The starting design was an antibody Fv modelled against the BH2962 protein of Halalkalibacterium halodurans. All structures and outcomes described here were computed rather than measured, so every verdict on binding is a prediction drawn from a modelled interface.

Target sequence: MRQLEIIQRWIDENQLVVISLLEDDRKVIGRILHYDSKNRACLVYDDDGKSVHHLALTEIQSIKRTDGMKKGG

Starting design: VH: EVQLVESGGGLVQPGGSLRLSCAASEFSVSSYDMSWVRQAPGKGLEWVSVITTDVLILYADSVKGRFTISRDSSKNTLYLQMNSLRAEDTAVYYCARDYSEDGGGYWGQGTLVTVSS VL: DIQMTQPPSPLFASVGDRVTITCRASQSVKDYLAWYQQKPGKAPKLLIYKASNLESGVPSRFSGSGSETEFTLTISSLQPDDFATYYCQQDYSETITFGQGTKVEIK

The predicted pose of the binder on its target:
Amino acid sequence: MRQLEIIQRWIDENQLVVISLLEDDRKVIGRILHYDSKNRACLVYDDDGKSVHHLALTEIQSIKRTDGMKKGG
Amino acid sequence: EVQLVESGGGLVQPGGSLRLSCAASEFSVSSYDMSWVRQAPGKGLEWVSVITTDVLILYADSVKGRFTISRDSSKNTLYLQMNSLRAEDTAVYYCARDYSEDGGGYWGQGTLVTVSS
Amino acid sequence: DIQMTQPPSPLFASVGDRVTITCRASQSVKDYLAWYQQKPGKAPKLLIYKASNLESGVPSRFSGSGSETEFTLTISSLQPDDFATYYCQQDYSETITFGQGTKVEIK
């Protein structure tokens, strides 16, 4: 499926993403480190929290890429 | 039968906002890749956004930062929040269920968005 | 973005003609290519998905072929109902793109 090719490209490019969680509309801004398509789960580095999360897709509302925040200085 | 019904179109001034809705029947919006595609009057088709079954969200460059796709499985509805609207966003907006490995692509009849002073 | 190029409109044809419409991608899209038909005032309708698979309910006179960068939609014997605009679409890349459309008009 093309979705796996896109996710793998994001992993390979260390693409910054916004992951919106179902719980309390929380967001993780970070990078997908690994995607387990069989178990429908991913490993995500939280850029702000400087920590790694293991997330099931059942916890996720959406994942979207961002072109990064422009450094304000 | 599979049906997609768009609503929320209308006349809005540049810089304004609209939220489009697409109510789906006979299938779950979470089980398929779902897209918004637009067509300016007299012009061709332009893809706007997709939310995939792996909950990836992708946007056309022309709408990034201004438009937000989402879905609500409890209401079986797809949404497009459109902010900072421009004249070039004037189009009929279609909700589409993207085809899968077994086909099954369907489109609604569209809702007209007009962005004019 | 992957650019999808179709022949310019209009393409003039008569009932009974074999009609071919080509679609070229600026880079490989493998077989992630679909063909749509659109009539004035109507939503597009899926004809062909994954380059060559006929969508359920679409007449067998429609067929698709090709891979990578060159694709063809064929109507083996044009019927009155087939005068319409045809779009190719790739969904291989992150940015889904359509060809500009090819309108088939009565000769």
């Amino acid at each position: 499926m093309r979705q796996l090719e896109i996710i793998q490209r994001w992993i390979d490019e260390n693409q910054l993403v916004v992951i919106s969680l179902l719980e309390d509309d929380r967001k993780v801004i970070g990078r997908i480190l690994h995607y387990d398509s069989k178990n429908r789960a991913c490993l995500v580095y939280d850029d702000d929290g400087k920590s790694v999360h293991h997330l099931a897709l059942t916890e996720i509302q959406s994942i979207k890429r961002t072109d990064g925040m422009k450094k304000g200085g | 039968e599979v049906q997609l019904v768009e609503s929320g179109g209308g006349l809005v001034q540049p810089g304004g906002s609209l939220r489009l809705s697409c109510a789906a029947s006979e299938f779950s919006v979470s089980s398929y890749d779902m897209s918004w595609v637009r067509q300016a009057p007299g012009k061709g088709l332009e893809w706007v956004s997709v939310i995939t079954t792996d909950v990836l969200i992708l946007y056309a460059d022309s709408v990034k930062g201004r438009f937000t796709i989402s879905r609500d499985s409890s209401k079986n509805t797809l949404y497009l929040q459109m902010n900072s609207l421009r004249a070039e966003d004037t189009a009929v907006y279609y909700c589409a269920r993207d085809y899968s490995e077994d086909g099954g692509g369907y489109w609604g009849q569209g809702t007209l968005v007009t962005v004019s002073s | 973005d992957i650019q999808m190029t179709q022949p310019p409109s209009p393409l003039f044809a008569s009932v009974g003609d074999r009609v071919t419409i080509t679609c070229r991608a600026s880079q490989s899209v493998k077989d992630y290519l679909a063909w749509y038909q659109q009539k004035p005032g109507k939503a597009p309708k899926l004809l062909i998905y994954k380059a060559s698979n006929l969508e359920s309910g679409v007449p067998s006179r429609f067929s698709g072929s090709g891979s990578e960068t060159e694709f063809t939609l064929t109507i083996s014997s044009l019927q009155p109902d087939d005068f319409a605009t045809y779009y190719c679409q790739q969904d291989y890349s992150e940015t889904i793109t359509f060809g500009q459309g090819t309108k088939v008009e009565i000769k």

Residues are numbered sequentially along each chain, not by an antibody convention. Binder residues are marked VH or VL, and unmarked residues belong to the target.

The Fv sat against the target's N-terminal helix and a nearby strand. In CDR-H2, VH Val55 and VH Ile57 made backbone hydrogen bonds with Ile63 on the strand, while VH Leu56 and VH Leu58 lay against the helix at Trp10. VH Thr52, Thr53 and Asp54 hydrogen-bonded to Gln3. Salt bridges joined VH Asp33 and VL Asp91 to Arg2, VH Asp54 to Arg40, VL Lys30 to Glu5, and VL Glu94 to Arg9 and Arg65.

The first variant, VH Thr53→Glu in CDR-H2, was predicted to make binding no different. Threonine had hydrogen-bonded to Gln3 and made a backbone hydrogen bond with Arg40, whereas glutamate only grazed both. A negative charge near Arg40 may have offset the loss, although no salt bridge formed. The starting design was retained.

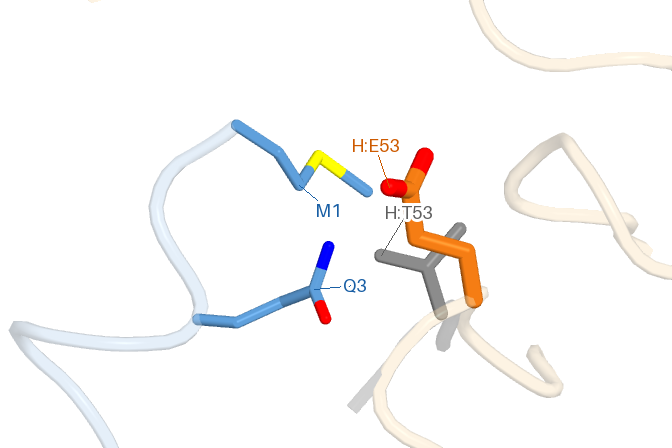
VH Thr53→Glu beside the target's Met1 and Gln3, with the old side chain in gray, the new one in orange and target residues in blue. Throughout, dashed lines are the polar contacts of just the one model drawn; the description keeps to bonds found in a majority of the models.

Applied to the starting design, VL Ser93→Tyr in CDR-L3 was neutral for predicted binding. Serine had no lasting contact with the target, and the much larger ring merely brushed Arg2, Ile6 and Arg9. Neighboring VL Tyr92 gained a hydrogen bond to Glu5, to no net effect.

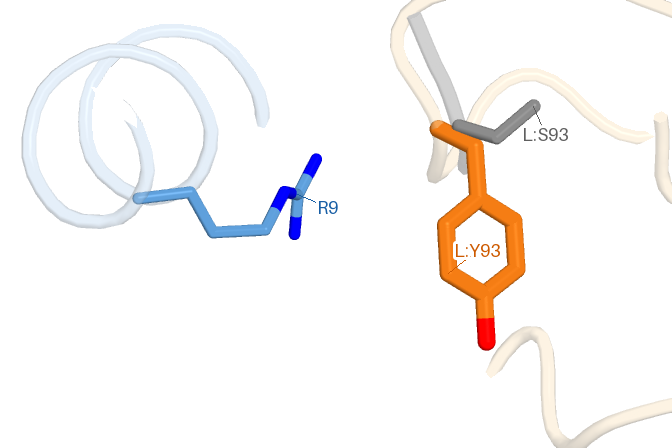
VL Ser93→Tyr near the target's Arg9.

For VH Leu56→Met in CDR-H2, the computed verdict was neutral. Leucine had packed against Ile6, Ile7, Trp10 and Ile63. Methionine kept the first three and exchanged Ile63 for Gln3, suggesting that a flexible hydrophobic chain of similar size could cover this greasy patch about equally well.

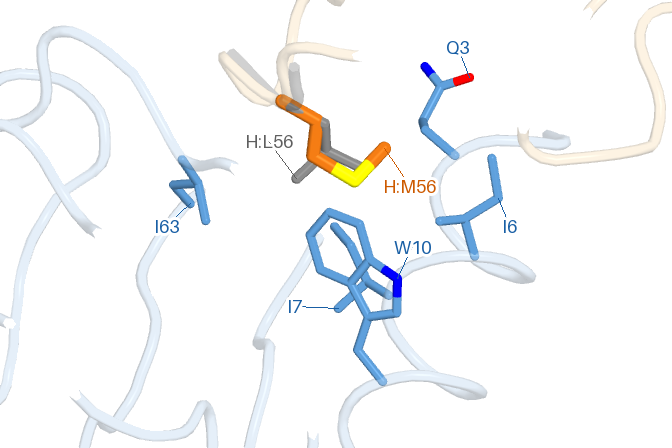
VH Leu56→Met among the target's Gln3, Ile6, Ile7, Trp10 and Ile63.

With VL Tyr32→His in CDR-L1, predicted affinity stayed level with the best design so far. Histidine lay against Arg2 as tyrosine had, and added a hydrogen bond to Glu5. However, VH Thr52 and VH Asp54 lost their hydrogen bonds to Gln3, which may have cancelled the gain.

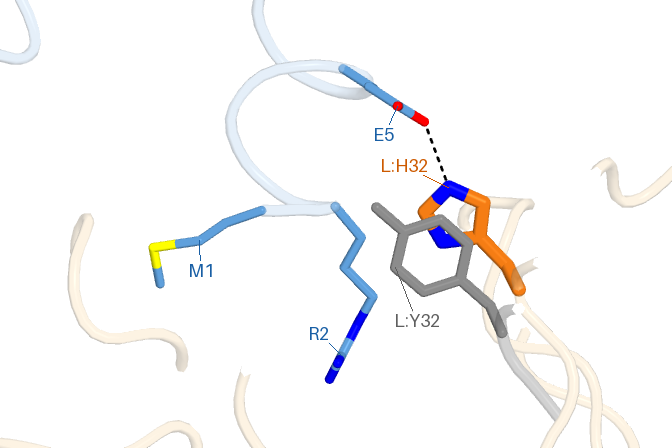
VL Tyr32→His with the target's Met1, Arg2 and Glu5.

Introducing VL Ser93→Ala produced no net change in modelled binding. Where serine had made no consistent contact, alanine only skimmed Ile6 and Arg9. Since a small side chain and a large one behaved alike, this position probably lay at the tolerant rim of the interface. The starting design still stood as the best so far.

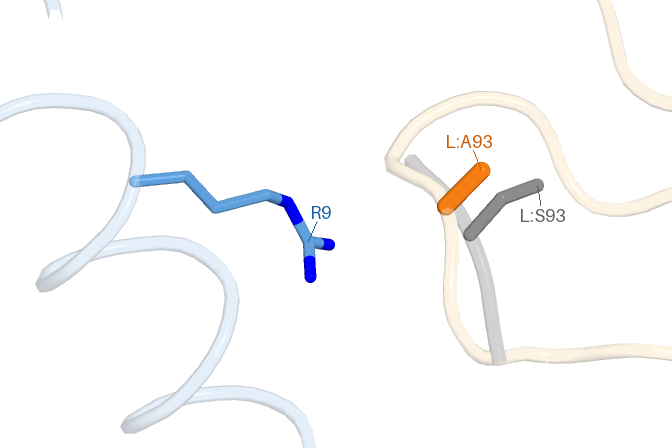
VL Ser93→Ala near the target's Arg9.

According to the prediction, VH Asp33→Leu in CDR-H1 made binding much stronger. Aspartate had formed a salt bridge with Arg2 and a hydrogen bond to Gln3, and leucine gave up both to pack against Met1. VH Leu58 also reached Met1, VL Tyr92 gained a backbone hydrogen bond with Arg2, and VH Lys64 formed a salt bridge with Asp67, while VL Glu94 stopped packing against Arg65.

Burying the methionine among nonpolar side chains was probably worth more than the lost polar bonds, whose partners could also be satisfied by water. This replacement was carried forward into the variants that followed.

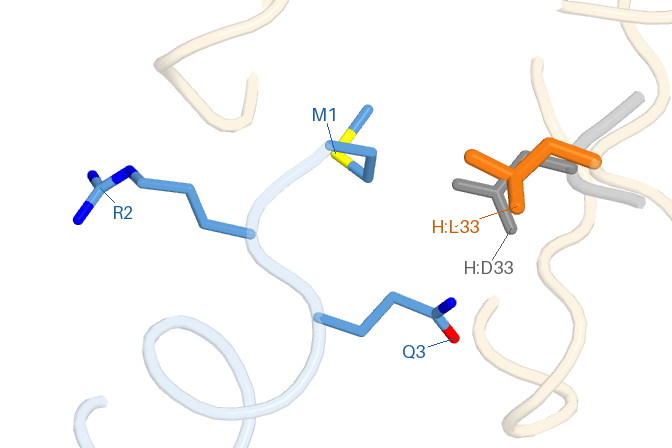
VH Asp33→Leu with the target's Met1, Arg2 and Gln3.

Applied to this new best design, VH Val55→Gly in CDR-H2 strongly disfavored predicted binding. Valine had rested on Ile60, Ser62 and Ile63 while its backbone paired with that of Ile63. The glycine variant could not be placed reliably on the target. Removing the side chain probably sacrificed both the packing and valine's preference for an extended, strand-like backbone.

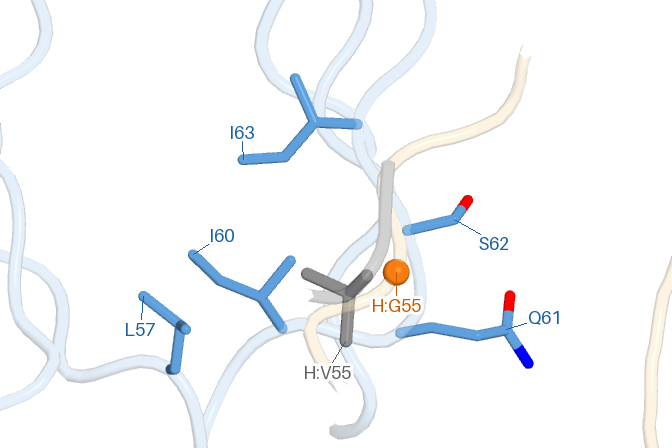
VH Val55→Gly, laid onto the earlier design's pose, with the target's Leu57, Ile60, Gln61, Ser62 and Ile63.

For VH Val55→Trp, the computed verdict was strongly unfavorable. The model found no dependable binding arrangement, so no new contacts could be assigned. The indole was plausibly too bulky for the space valine had filled beside the strand, which would hold the two backbones apart.

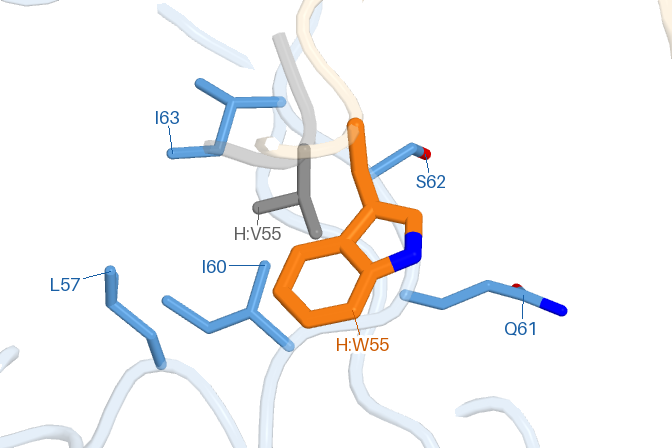
VH Val55→Trp with the target's Leu57, Ile60, Gln61, Ser62 and Ile63.

With VH Ile57→Tyr, also in CDR-H2, predicted affinity fell far below that of the best design so far. Isoleucine had packed against Ser62 and shared in the backbone pairing with Ile63. With tyrosine, the position of the Fv became uncertain. A long aromatic side chain may have fitted poorly where a compact one had lain along the strand.

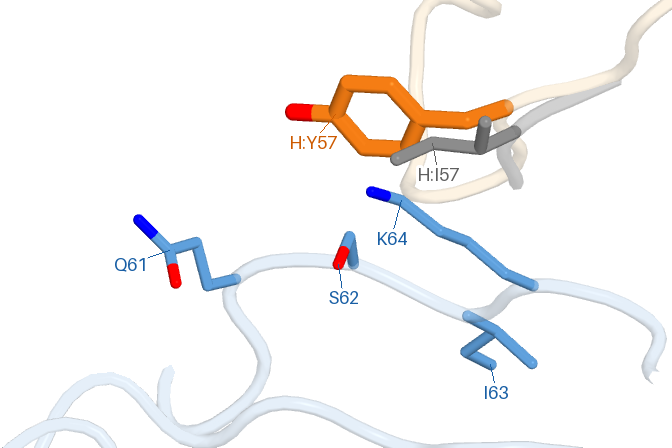
VH Ile57→Tyr with the target's Gln61, Ser62, Ile63 and Lys64.

Introducing VH Thr53→Ala produced a large loss in modelled binding. Threonine had bonded to Gln3 and Arg40, and the alanine variant yielded no trustworthy complex. The missing hydroxyl was an incomplete explanation, because glutamate had shed these bonds harmlessly. That earlier variant, however, still had VH Asp33, so the position may have mattered more once this other partner of Gln3 was gone.

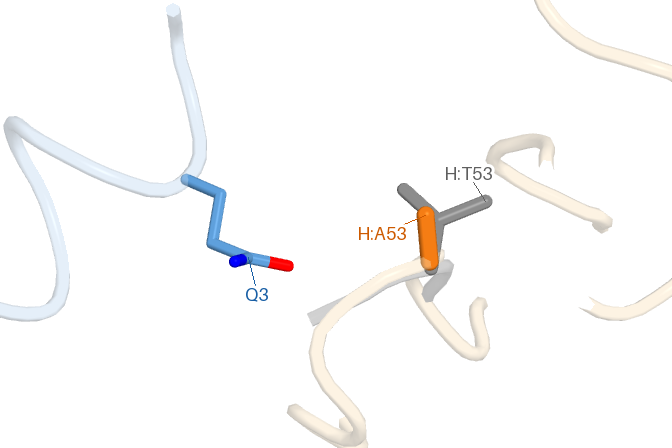
VH Thr53→Ala beside the target's Gln3.

According to the prediction, VH Leu58→Arg in CDR-H2 made binding much weaker. Leucine had contacted both Met1 and Trp10, whereas the arginine variant settled into no convincing position. A charged group probably suited this nonpolar site badly, particularly on a target face already rich in arginine.

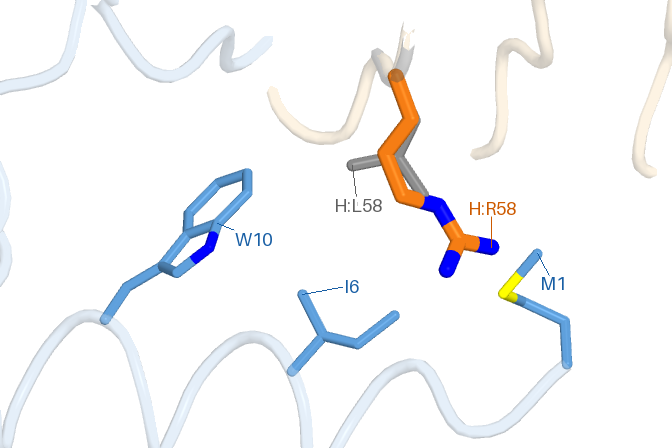
VH Leu58→Arg, laid onto the earlier design's pose, with the target's Met1, Ile6 and Trp10.

Applied to the best design so far, VH Leu56→Ile disfavored predicted binding. In this background leucine touched Gln3, Ile6, Ile7, Trp10 and Ile63, but isoleucine reached only Ile7 and Trp10. New packing between VL Asp91 and Met1 did not compensate. The two side chains are isomers, so shape was the likely cause: isoleucine branches closer to the backbone and covered less of the patch.

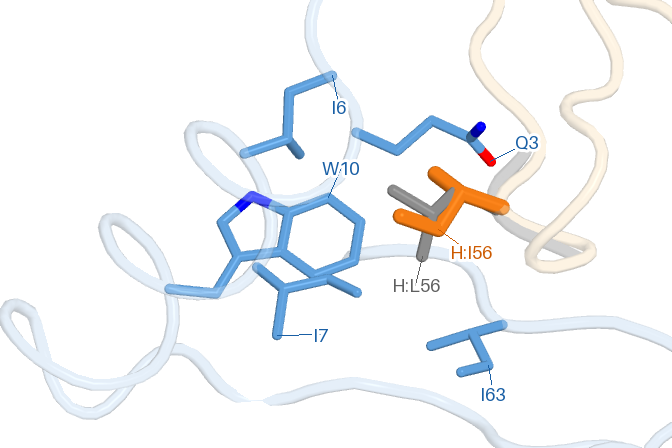
VH Leu56→Ile among the target's Gln3, Ile6, Ile7, Trp10 and Ile63.

For VH Leu56→Phe, the computed verdict was strongly unfavorable. The ring kept Ile7, Trp10 and Ile63 and reached Ile32, but lost Gln3 and Ile6. VH Leu33 left Met1, VH Thr53 and VH Asp54 lost backbone hydrogen bonds, and VH Lys64 approached the like-charged Arg65. Although VL Asp91 regained its salt bridge with Arg2, the rigid ring appeared to have pushed the wider interface out of place.

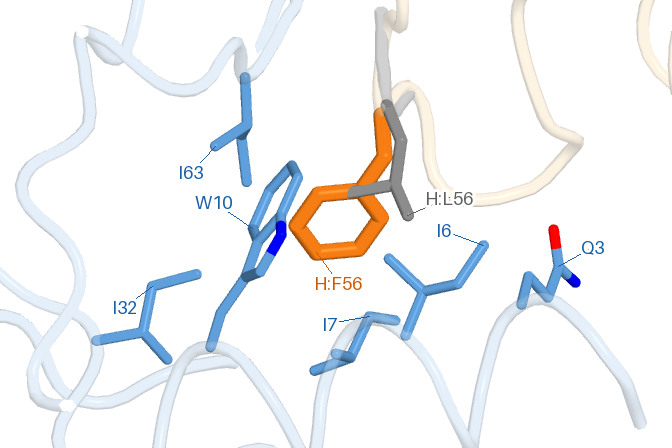
VH Leu56→Phe among the target's Gln3, Ile6, Ile7, Trp10, Ile32 and Ile63.

With VL Asp91→Ser in CDR-L3, predicted affinity declined from that of the best design so far. Aspartate had hydrogen-bonded to the backbone of Met1, whereas serine made only glancing contact with Met1 and Arg2. VH Lys64 again lay close to Arg65. Serine probably lacked the reach and negative charge to hold the positively charged start of the target chain.

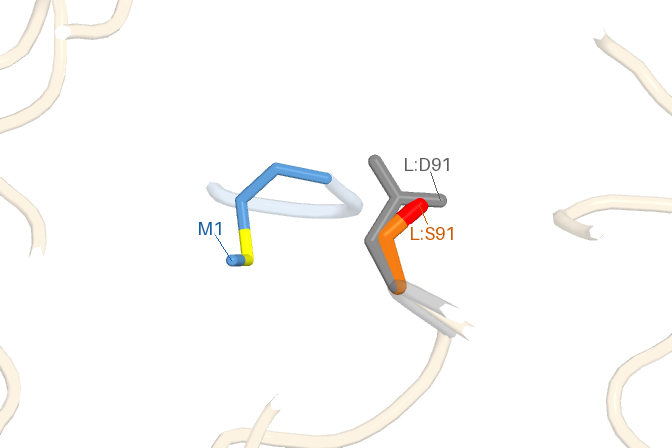
VL Asp91→Ser beside the target's Met1.

Introducing VL Tyr92→Pro in CDR-L3 produced a large loss in modelled binding. Tyrosine had packed against Arg2 and made a backbone hydrogen bond with it, while proline only grazed Ile6. VH Leu33 and VH Leu58 both lost Met1, and VH Lys64 lost Asp67. Proline restricts the backbone and has no amide hydrogen, so it may have reshaped the loop that positioned the target's N-terminus.

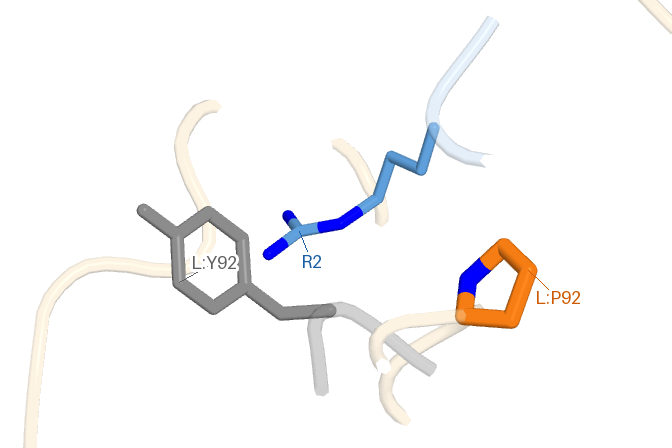
VL Tyr92→Pro beside the target's Arg2.

According to the prediction, VH Ile57→Asp made binding much weaker. Isoleucine's contacts with Ser62 and Ile63 gave way to a complex too uncertain to interpret, despite the nearby positive charge of Lys64. Aspartate packs poorly and seldom favors strands. Together with the tyrosine result, this suggested a need for a compact, nonpolar strand former.

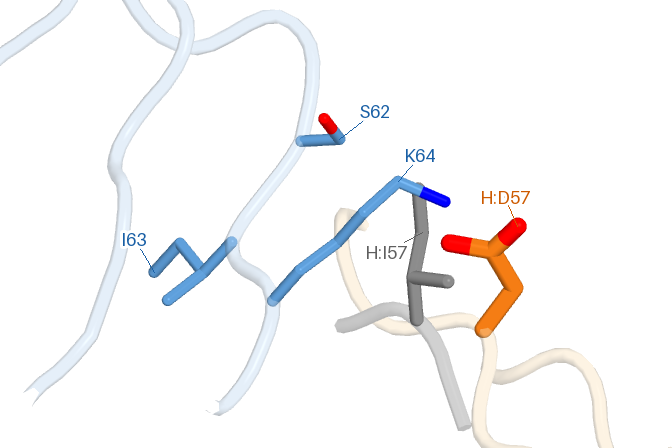
VH Ile57→Asp with the target's Ser62, Ile63 and Lys64.

Applied to the best design so far, VH Val55→Ile strongly disfavored predicted binding. Isoleucine preserved the backbone pairing and the contacts with Ile60 and Ser62, and it touched Leu57 and Gln61, but it no longer packed against Ile63. Farther away, VH Leu58 and VL Asp91 lost Met1 and VH Lys64 lost Asp67, while VL Tyr32 gained a hydrogen bond to Glu5. Even this small enlargement seemed to shift the Fv, implying a site closely fitted to valine.

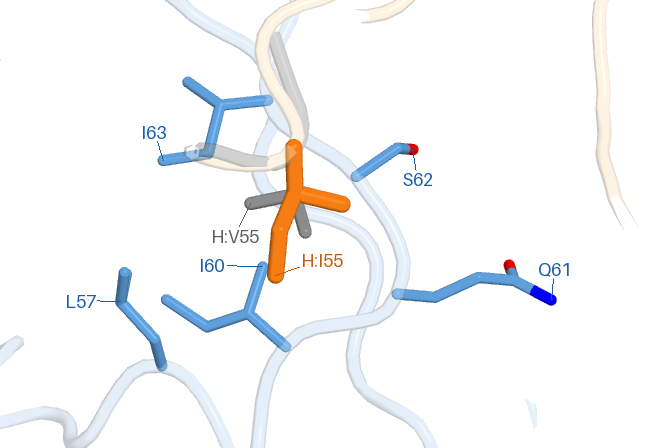
VH Val55→Ile with the target's Leu57, Ile60, Gln61, Ser62 and Ile63.

For VH Tyr59→Gly in CDR-H2, the computed verdict was strongly favorable. Tyrosine had packed against Lys64, and glycine made no lasting contact at all. Instead, VH Ile57 took up Lys64, and VH Val50 and VL Asp91 packed against Met1. Removing the ring may have let the Fv settle more closely around the N-terminus, although the contacts explained the size of the gain only in part. The replacement was kept.

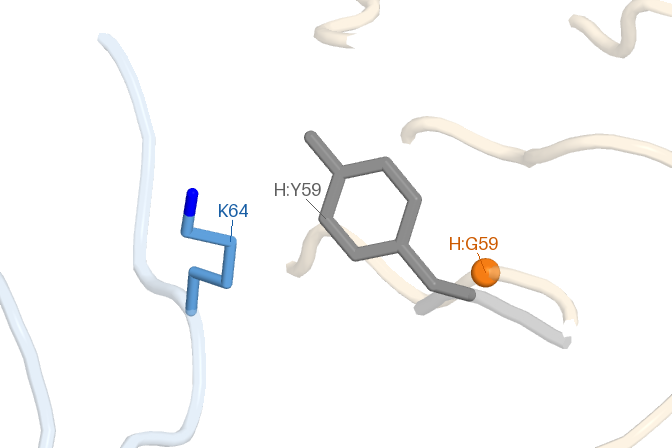
VH Tyr59→Gly beside the target's Lys64.

The best design overall therefore carried VH Asp33→Leu/Tyr59→Gly, with VL unchanged. Its interface was modelled with confidence, and it was predicted to bind far better than the starting design.

Final design: VH: EVQLVESGGGLVQPGGSLRLSCAASEFSVSSYLMSWVRQAPGKGLEWVSVITTDVLILGADSVKGRFTISRDSSKNTLYLQMNSLRAEDTAVYYCARDYSEDGGGYWGQGTLVTVSS VL: DIQMTQPPSPLFASVGDRVTITCRASQSVKDYLAWYQQKPGKAPKLLIYKASNLESGVPSRFSGSGSETEFTLTISSLQPDDFATYYCQQDYSETITFGQGTKVEIK

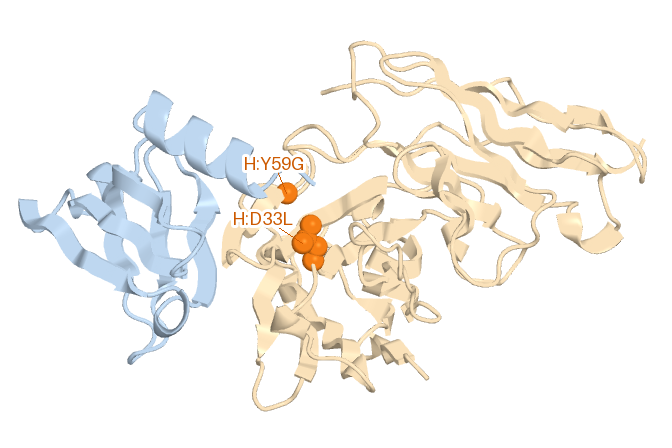
The whole final complex, with the target in pale blue, the binder in pale orange and side chains that differ from the start as orange spheres.

For this target, the predictions favored enclosing Met1 in a largely nonpolar pocket. VH Leu33, Val50 and Leu58 lined it together with VL Tyr32 and Ile96, while VL Asp91 bonded to the methionine's backbone and VL Tyr92 held Arg2. Leucine at VH 33 was preferred to aspartate even at the cost of a salt bridge.

They also favored backbone pairing with Ile63, supported by compact, β-branched side chains: valine at VH 55 and isoleucine at VH 57. Between these, VH 56 needed to span Ile6, Ile7 and Trp10, as leucine did and as methionine did in the starting design. Polar contacts completed the interface, with VH Thr52, Thr53 and Asp54 around Gln3, Tyr35 and Arg40, and VL Glu94 facing Arg9 and Arg65. Of these, only VH 53 was varied. Glycine was preferred to tyrosine at VH 59, and VL 93 was tolerant in the starting design.

The predictions argued against either shrinking or enlarging VH 55, isoleucine or phenylalanine at VH 56, tyrosine or aspartate at VH 57, and arginine at VH 58. Alanine at VH 53, serine at VL 91 and proline at VL 92 were likewise disfavored.